# Reading a nanobody interface on a bacterial UPF0102 protein

The target was ACD_65C00206G0001, a bacterial UPF0102 protein, and the sequence used may represent a single domain of it.

Target sequence: MQNHGEKIAEKYLISLGYRILERNFRYKNWGEIDLICRYKNEFVFVEVRERNNLNFGRPEESVGREKFRKIARVARIYLSRNATDCDFRFEVVSIFNGKVYNLDTS

The binder was a nanobody of 112 residues, numbered here sequentially along the chain rather than by an antibody scheme.

Starting binder: EVQLVESGGGLVQAGGSLRLSCVASGISISNVAMAWYRQPPGNERDWVATILGDNTEYADSVKGRFTVSRDNAKNTLYLQMNSLEPEDTATYYCWDNSRRIWGQGTLVTVSS

Predicted complex (target, then binder):
């Protein structure tokens, strides 16, 4: 269900004060959001990425445009069921050698 | 000005049907996640149905009885409610997920 990298990301986010709301939220065949969190007054939709080396990902840590579109569409379903005034954002947690080395909030 | 205006509510006997409308103005709903919510007397608003594109989803309590649809030409969201039960009594609201806007609501009362 939840892979090893996702468990590492979850533990890291909890240490920062995030509350985990959902794990592996999947909607039909649209895609899956690895973690859905609450941080202060925001929903945070999290993608977890494990890297094999840091050379490839140094200045260009990014979710592919098509995968990001899929994640955003699934997030819209989640939000439509949880109508609220809270803002939301997307984050990418990057893991290398079993440790989180980057948290991209843009 | 962006507005959502619900209509079509009323009093209906159990087993009956109603069709609710939510007319949007000032914004297109064609590519927006739209939802219906309901607020029973003395309770919080509960999610009823979502439409995004051609995709629809329903709360378990209304599956098979309610149908959400959209007419893009009229910029209108619909909720067809069949086989109504007294537990369906509530004020029904439409929700624009992108702009986080509620309509004013339309009251549905289902008598036994």
């Amino acid at each position: 269900m939840q892979n090893h990298g996702e468990k590492i990301a979850e533990k890291y986010l909890i240490s920062l004060g995030y509350r985990i709301l959902e794990r592996n939220f999947r909607y039909k065949n649209w895609g899956e959001i690895d973690l859905i969190c609450r941080y202060k007054n925001e929903f945070v939709f999290v993608e977890v990425r494990e890297r094999n080396n840091l050379n490839f990902g140094r200045p260009e840590e990014s979710v592919g445009r098509e995968k990001f579109r899929k994640i955003a569409r699934v997030a819209r379903i989640y939000l439509s069921r949880n109508a609220t005034d809270c803002d939301f954002r997307f984050e990418v947690v990057s893991i290398f050698n079993g440790k989180v080395y980057n948290l991209d909030t843009s | 000005e962006v507005q959502l205006v619900e209509s079509g509510g009323g009093l209906v006997q159990a087993g009956g049907s109603l069709r609710l409308s939510c007319v949007a103005s000032g914004i297109s709903i064609s590519n927006v996640a739209m939802a219906w919510y309901r607020q029973p007397p003395g309770n919080e608003r509960d999610w009823v149905a979502t439409i995004l594109g051609d995709n629809t989803e329903y709360a378990d309590s209304v599956k098979g009885r309610f149908t959400v649809s959209r007419d893009n030409a009229k910029n209108t969201l619909y909720l067809q409610m069949n086989s109504l039960e007294p537990e369906d009594t509530a004020t029904y609201y439409c929700w624009d997920n992108s702009r986080r806007i509620w309509g004013q609501g339309t009251l549905v009362t289902v008598s036994s």

All the structures and binding outcomes below were computed, and none was measured.

The site on the target centered on a helical stretch carrying Arg73, Arg76, Ile77, Leu79, Ser80 and Arg81. Tyr27, Lys28 and Trp30 formed one flank, and a loop running from Asn82 toward Asp87 formed the other. The binder met it with its CDR loops and several framework residues. Each mutant was made from, and compared with, the best design so far, called the parent sequence.

## CDR2 and CDR3 along the helix

The first mutant combined Leu52 to Pro, Trp95 to Phe and Asn97 to Gly. Leu52, in CDR2, had rested against the target's Trp30, Arg76 and Ile77. In CDR3, Trp95 had covered target Ala83, while Asn97 hydrogen-bonded to the backbone of Arg76 and touched Leu79 and Ser80. This variant was predicted to lose a great deal of affinity. It could not be placed reliably on the target, and any of the three smaller side chains might have been responsible.

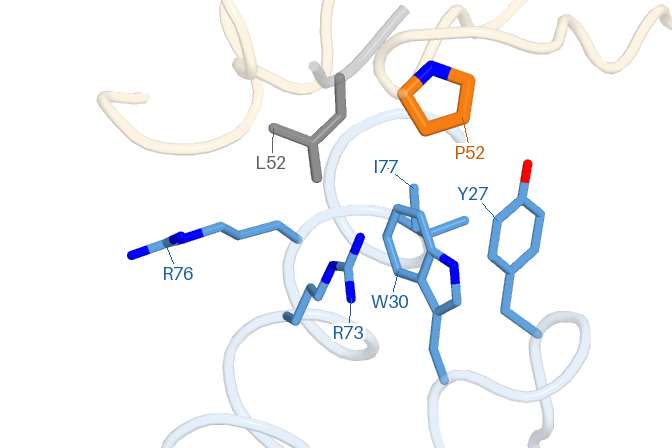
Leu52 to Pro near target Trp30, Arg76 and Ile77, with the old side chain in gray, the new one in orange and target residues in blue. In every panel, a dashed line is a polar contact in that particular model; the text goes by what most predictions agree on, which may be fewer bonds.

Trp95 to Tyr, on its own, changed the ring lying over the target's Ala83. The mutant probably bound worse, going by the prediction, and its position was uncertain. Tyrosine is smaller and carries a polar hydroxyl, so it may have made a poorer cover for the alanine's methyl group.

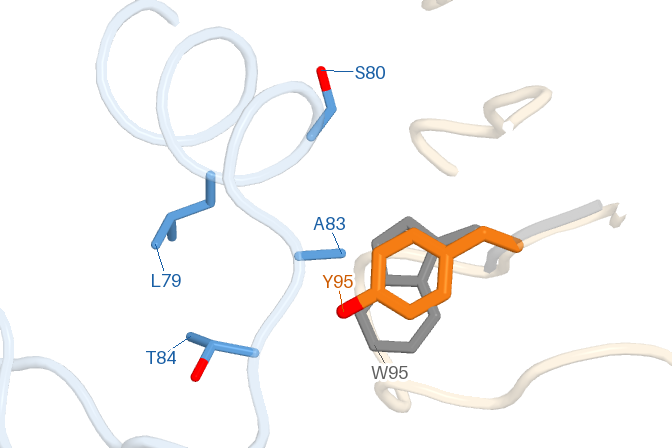
Trp95 to Tyr beside target Ser80, Ala83 and Thr84.

Three CDR2 substitutions came together: Thr50 to Ile, Leu52 to Trp and Asn55 to Trp. Thr50 had hydrogen-bonded to the target's Ser80, and Leu52 had sat between the helix and Trp30. Asn55 had hydrogen-bonded to target Tyr27 and Lys28 while leaning on Tyr27 and Trp30. The computed call was strongly unfavorable, with no dependable binding geometry. The set removed two polar side chains and added considerable bulk, and both may have hurt.

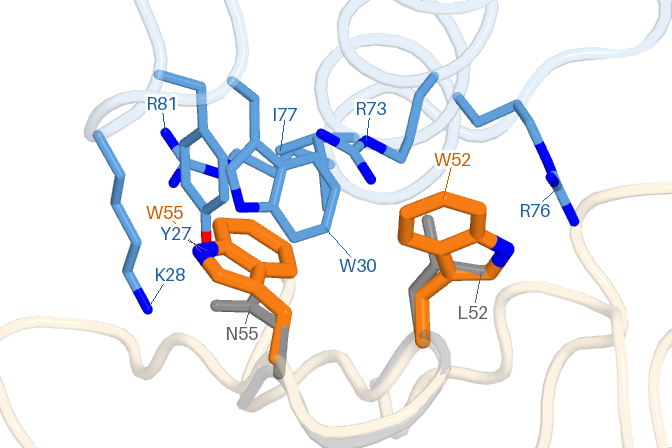
Asn55 to Trp and Leu52 to Trp among target Tyr27, Lys28, Trp30 and Ile77.

Asn55 to Trp was then tested alone, replacing the amide that bonded to the target's Tyr27 and Lys28. The variant lost predicted affinity, though less than the triple mutant had. No clear arrangement emerged. Despite the aromatic neighbors, this spot seemed to suit a small hydrogen-bond acceptor better than another ring.

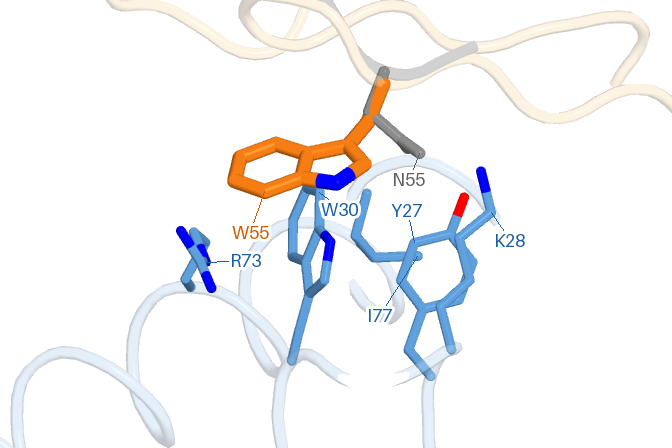
Asn55 to Trp next to target Tyr27, Lys28 and Trp30.

Leu52 to Ser was paired with Arg100 to Lys. The leucine had supplied nonpolar contact with the target's Trp30 and Ile77, and the CDR3 arginine had formed a salt bridge with target Asp87. This mutant was expected to bind far worse, and it found no convincing fit. Lysine preserved the charge whereas serine gave up most of a hydrophobic side chain, making serine the likelier cause, although the pair could not prove it.

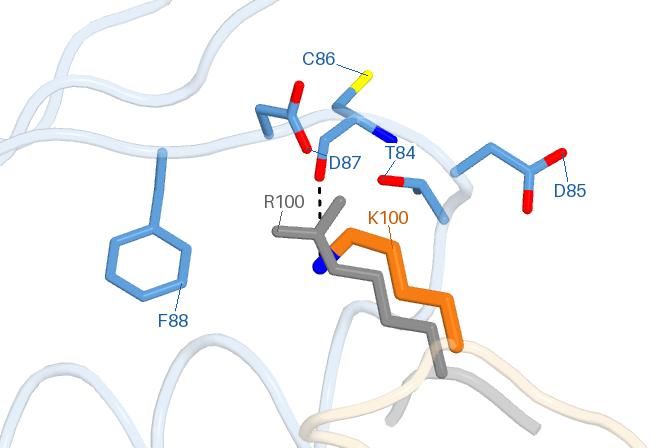
Arg100 to Lys near target Asp85, Cys86 and Asp87.

Leu52 to Val shortened the side chain that touched the target's Trp30, Arg76 and Ile77 while keeping it hydrophobic. The modelled effect was unfavorable, and the new contacts could not be trusted. With one carbon fewer, valine may have been too small to fill the space among those three residues.

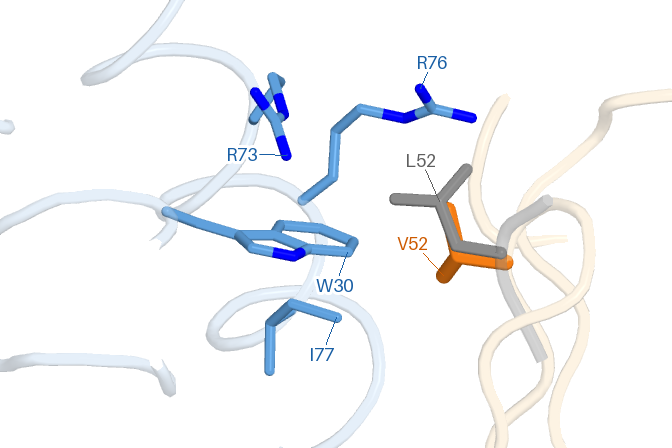
Leu52 to Val facing target Trp30, Arg76 and Ile77.

## Around Ser80 and the two flanks

Thr50 to Lys replaced the short side chain that both touched and hydrogen-bonded to the target's Ser80. The variant suffered a large loss of predicted affinity and had no well-defined pose. A long, positive side chain probably lacked room here, and it would also have brought like charge close to target Arg81.

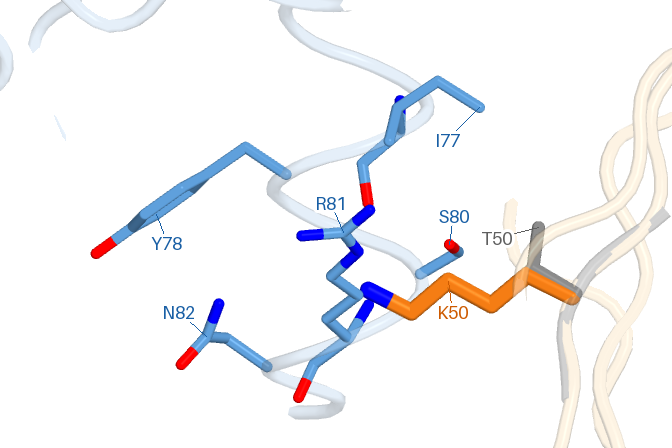
Thr50 to Lys near target Ile77, Ser80 and Arg81.

Another mutant carried Thr50 to Glu, Trp95 to Leu and Asn97 to Phe. The original residues had held the target's Ser80, Ala83 and Arg76 backbone, respectively. It was predicted to bind much worse, with its placement unresolved. Losing the threonine hydroxyl, the broad tryptophan ring or the asparagine amide could each have contributed.

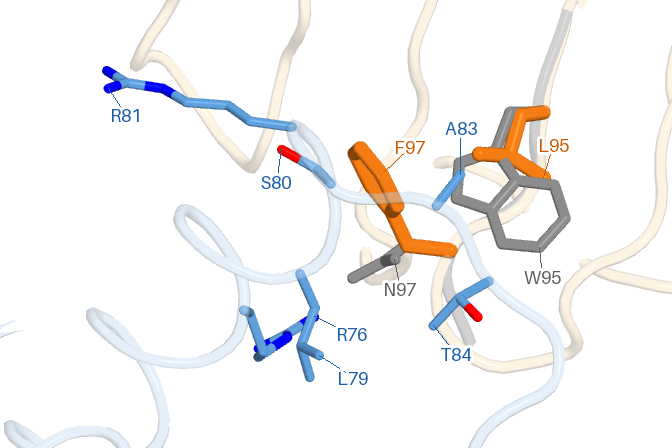
Asn97 to Phe and Trp95 to Leu by target Arg76, Leu79, Ser80 and Ala83.

Thr56 to Gly and Glu57 to Gln, both in CDR2, were combined with Arg100 to Lys. Thr56 had only grazed the target's Tyr27 and Lys28, Glu57 had lain against Tyr27 and hydrogen-bonded to it, and Arg100 had paired with Asp87. The computed verdict was heavily unfavorable, and no reliable complex formed in the model. Removing a negative charge near target Arg81 or loosening the loop with glycine were plausible causes, but neither was isolated.

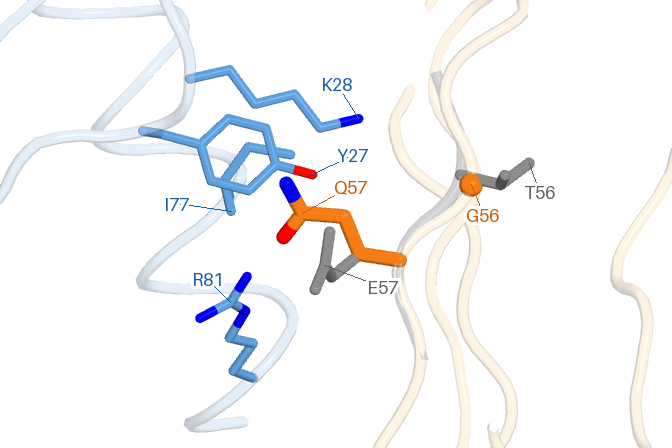
Glu57 to Gln and Thr56 to Gly near target Tyr27, Lys28 and Arg81.

Asn97 to Tyr altered only the residue that bonded to the target's Arg76 backbone and nestled against Leu79 and Ser80. Predicted affinity fell sharply, and the binder's position became doubtful. Backbone atoms in a helix have little freedom to move, so a large ring probably could not reproduce the close approach of the small amide.

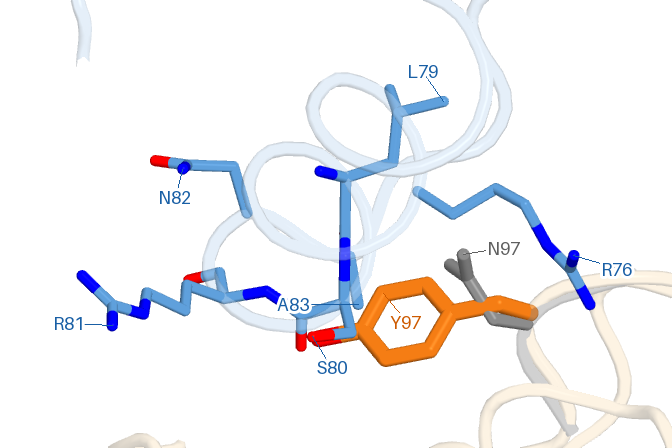
Asn97 to Tyr alongside target Arg76, Leu79 and Ser80.

Asn55 to Leu and Asn97 to Phe exchanged two amides, one bonded to the target's Tyr27 and Lys28 and the other to its Arg76 backbone. In the prediction, this mutant bound far worse and lacked a credible pose. Neither new side chain could hydrogen-bond, which fit the earlier suggestion that both positions needed compact polar groups.

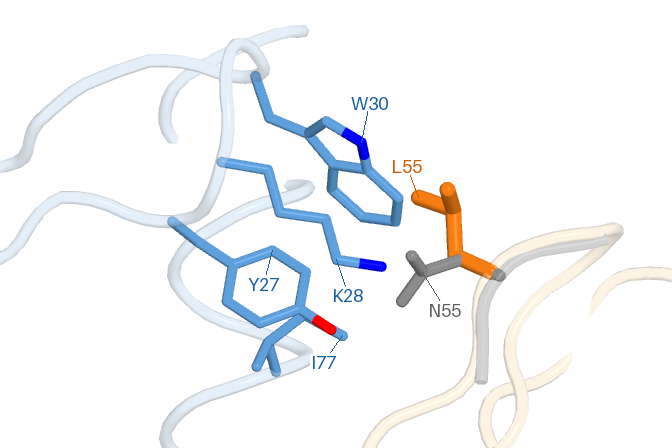
Asn55 to Leu beside target Tyr27, Lys28 and Trp30.

## The Asp87 edge and the helix face

Gly53 to Asp accompanied Arg100 to Lys. Gly53, in CDR2, had made no consistent contact with the target, while Arg100 had its salt bridge to target Asp87. The computed call was favorable, and this mutant became the parent sequence. Lys100 kept the salt bridge and also settled against target Asp85, while Asp53 still had no regular partner. The gain could have come from the lysine's fit, from added negative charge near an arginine-rich helix, or from both. Lysine's presence here also suggested that the other substitutions explained the two earlier losses involving it.

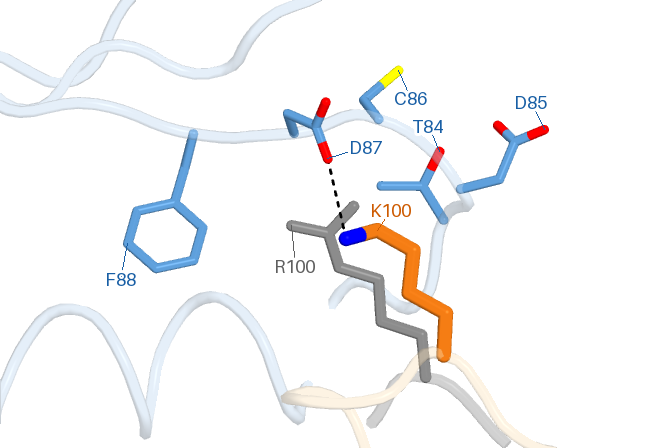
Arg100 to Lys with target Asp85, Cys86 and Asp87.

On this new parent, Thr50 to Asp, Trp95 to Ile and Lys100 to Ala changed the residues contacting the target's Ser80, Ala83 and Asp85–Asp87 edge, respectively. The variant lost much of its predicted affinity and could not be positioned with confidence. Alanine could not form the salt bridge and isoleucine offered less surface than tryptophan, so the aspartate's own effect remained unknown.

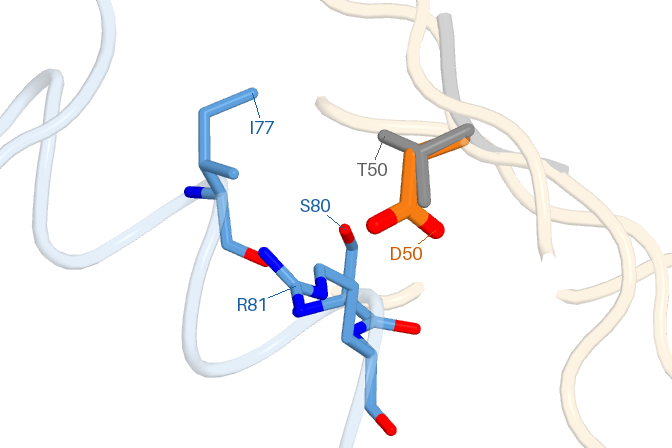
Thr50 to Asp near target Ile77, Ser80 and Arg81.

Leu52 to Phe and Asn55 to Leu modified two binder residues that shared the target's Trp30, with Asn55 also bonding to Tyr27 and Lys28. The mutant was expected to bind much worse, and its contacts were unresolved. Phenylalanine may have crowded the helix, and leucine gave up the hydrogen bonds at position 55.

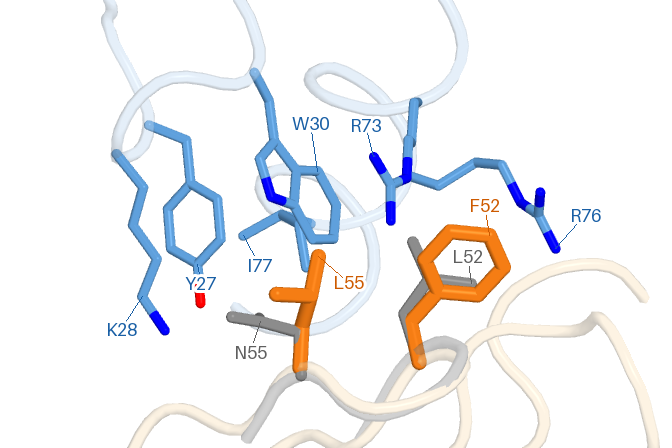
Leu52 to Phe and Asn55 to Leu among target Tyr27, Lys28, Trp30 and Ile77.

Thr50 to Phe, Asp53 to Arg and Trp95 to Tyr came as a set. Thr50 had bonded to the target's Ser80, Asp53 had no steady partner, and Trp95 had covered Ala83. The modelled effect was strongly unfavorable, leaving no trustworthy pose. Tyr95 had already scored poorly alone, and a ring against Ser80 or another positive charge near the helix may have added to the cost.

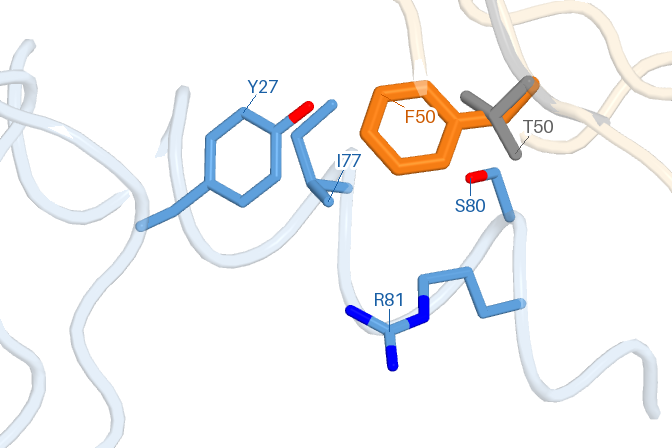
Thr50 to Phe near target Ile77, Ser80 and Arg81.

## CDR2 beside Tyr27 and Lys28

Ala33 to Thr, in CDR1, joined Leu52 to Ile and Asn55 to Asp. Ala33 had brushed the target's Arg76 and Ser80, Leu52 had lain against Trp30, Arg76 and Ile77, and Asn55 had bonded to Tyr27 and Lys28. The variant gained predicted affinity and became the parent sequence. Thr33 remained peripheral, and Ile52 kept all three of leucine's partners. Asp55 retained the hydrogen bond to Tyr27 and formed a salt bridge with Lys28, although the binder's Asn31 lost a backbone hydrogen bond to target Arg76. Adding charge without bulk at position 55 was an appealing explanation, but the three substitutions were never separated.

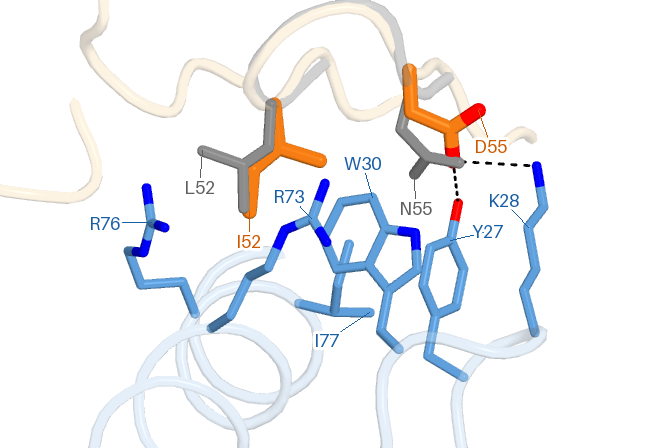
Asn55 to Asp and Leu52 to Ile with target Tyr27, Lys28, Trp30 and Ile77.

Glu57 to Asp shortened a side chain that, in this parent, rested on the target's Tyr27 and formed a salt bridge with Arg81. The mutant probably bound better, according to the model, and was kept. Asp57 preserved both contacts, and the backbone of binder Thr56 gained a hydrogen bond to Tyr27. The shorter acid may have let the loop sit closer without sacrificing its charge pair.

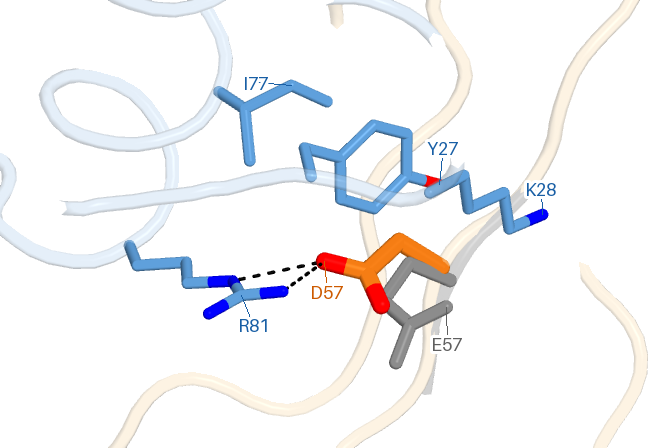
Glu57 to Asp near target Tyr27, Lys28 and Arg81.

## What the target wants from a binder

That last mutant was the best design overall, carrying Thr33, Ile52, Asp53, Asp55, Asp57 and Lys100. It was predicted to bind far better than the starting nanobody, though confidence in its interface was only moderate.

Final binder: EVQLVESGGGLVQAGGSLRLSCVASGISISNVTMAWYRQPPGNERDWVATIIDDDTDYADSVKGRFTVSRDNAKNTLYLQMNSLEPEDTATYYCWDNSRKIWGQGTLVTVSS

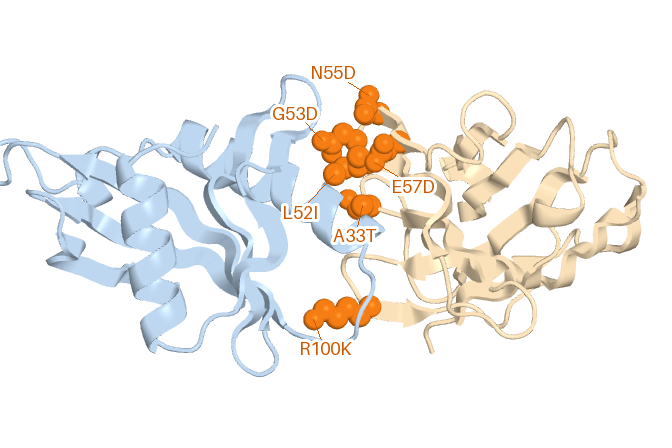
The final complex, with the target in pale blue, the binder in pale orange and side chains that differ from the start as orange spheres.

The predictions favored short acidic side chains in CDR2. In the final model, binder Asp53 had acquired a salt bridge to target Arg73, while Asp55 paired with Lys28 and Asp57 with Arg81. Across the interface, binder position 100 suited a positive residue facing target Asp87. Position 52 suited a medium-sized aliphatic side chain, leucine or isoleucine, against target Trp30 and Ile77.

The center favored what it started with: binder Thr50 on target Ser80, Asn97 on the Arg76 backbone and Trp95 over Ala83. The framework also contributed, with Tyr37 hydrogen-bonding to the target backbone from Ser80 to Ala83, Trp47 against Arg81 and Trp102 against Ala83, though none of these was varied.

The clearest things to avoid, judging by the predictions for single substitutions, were large rings at binder positions 55 and 97, lysine at 50, and smaller replacements at 52 and 95. The models favored preserving that closely fitted center and matching the target's charges around it.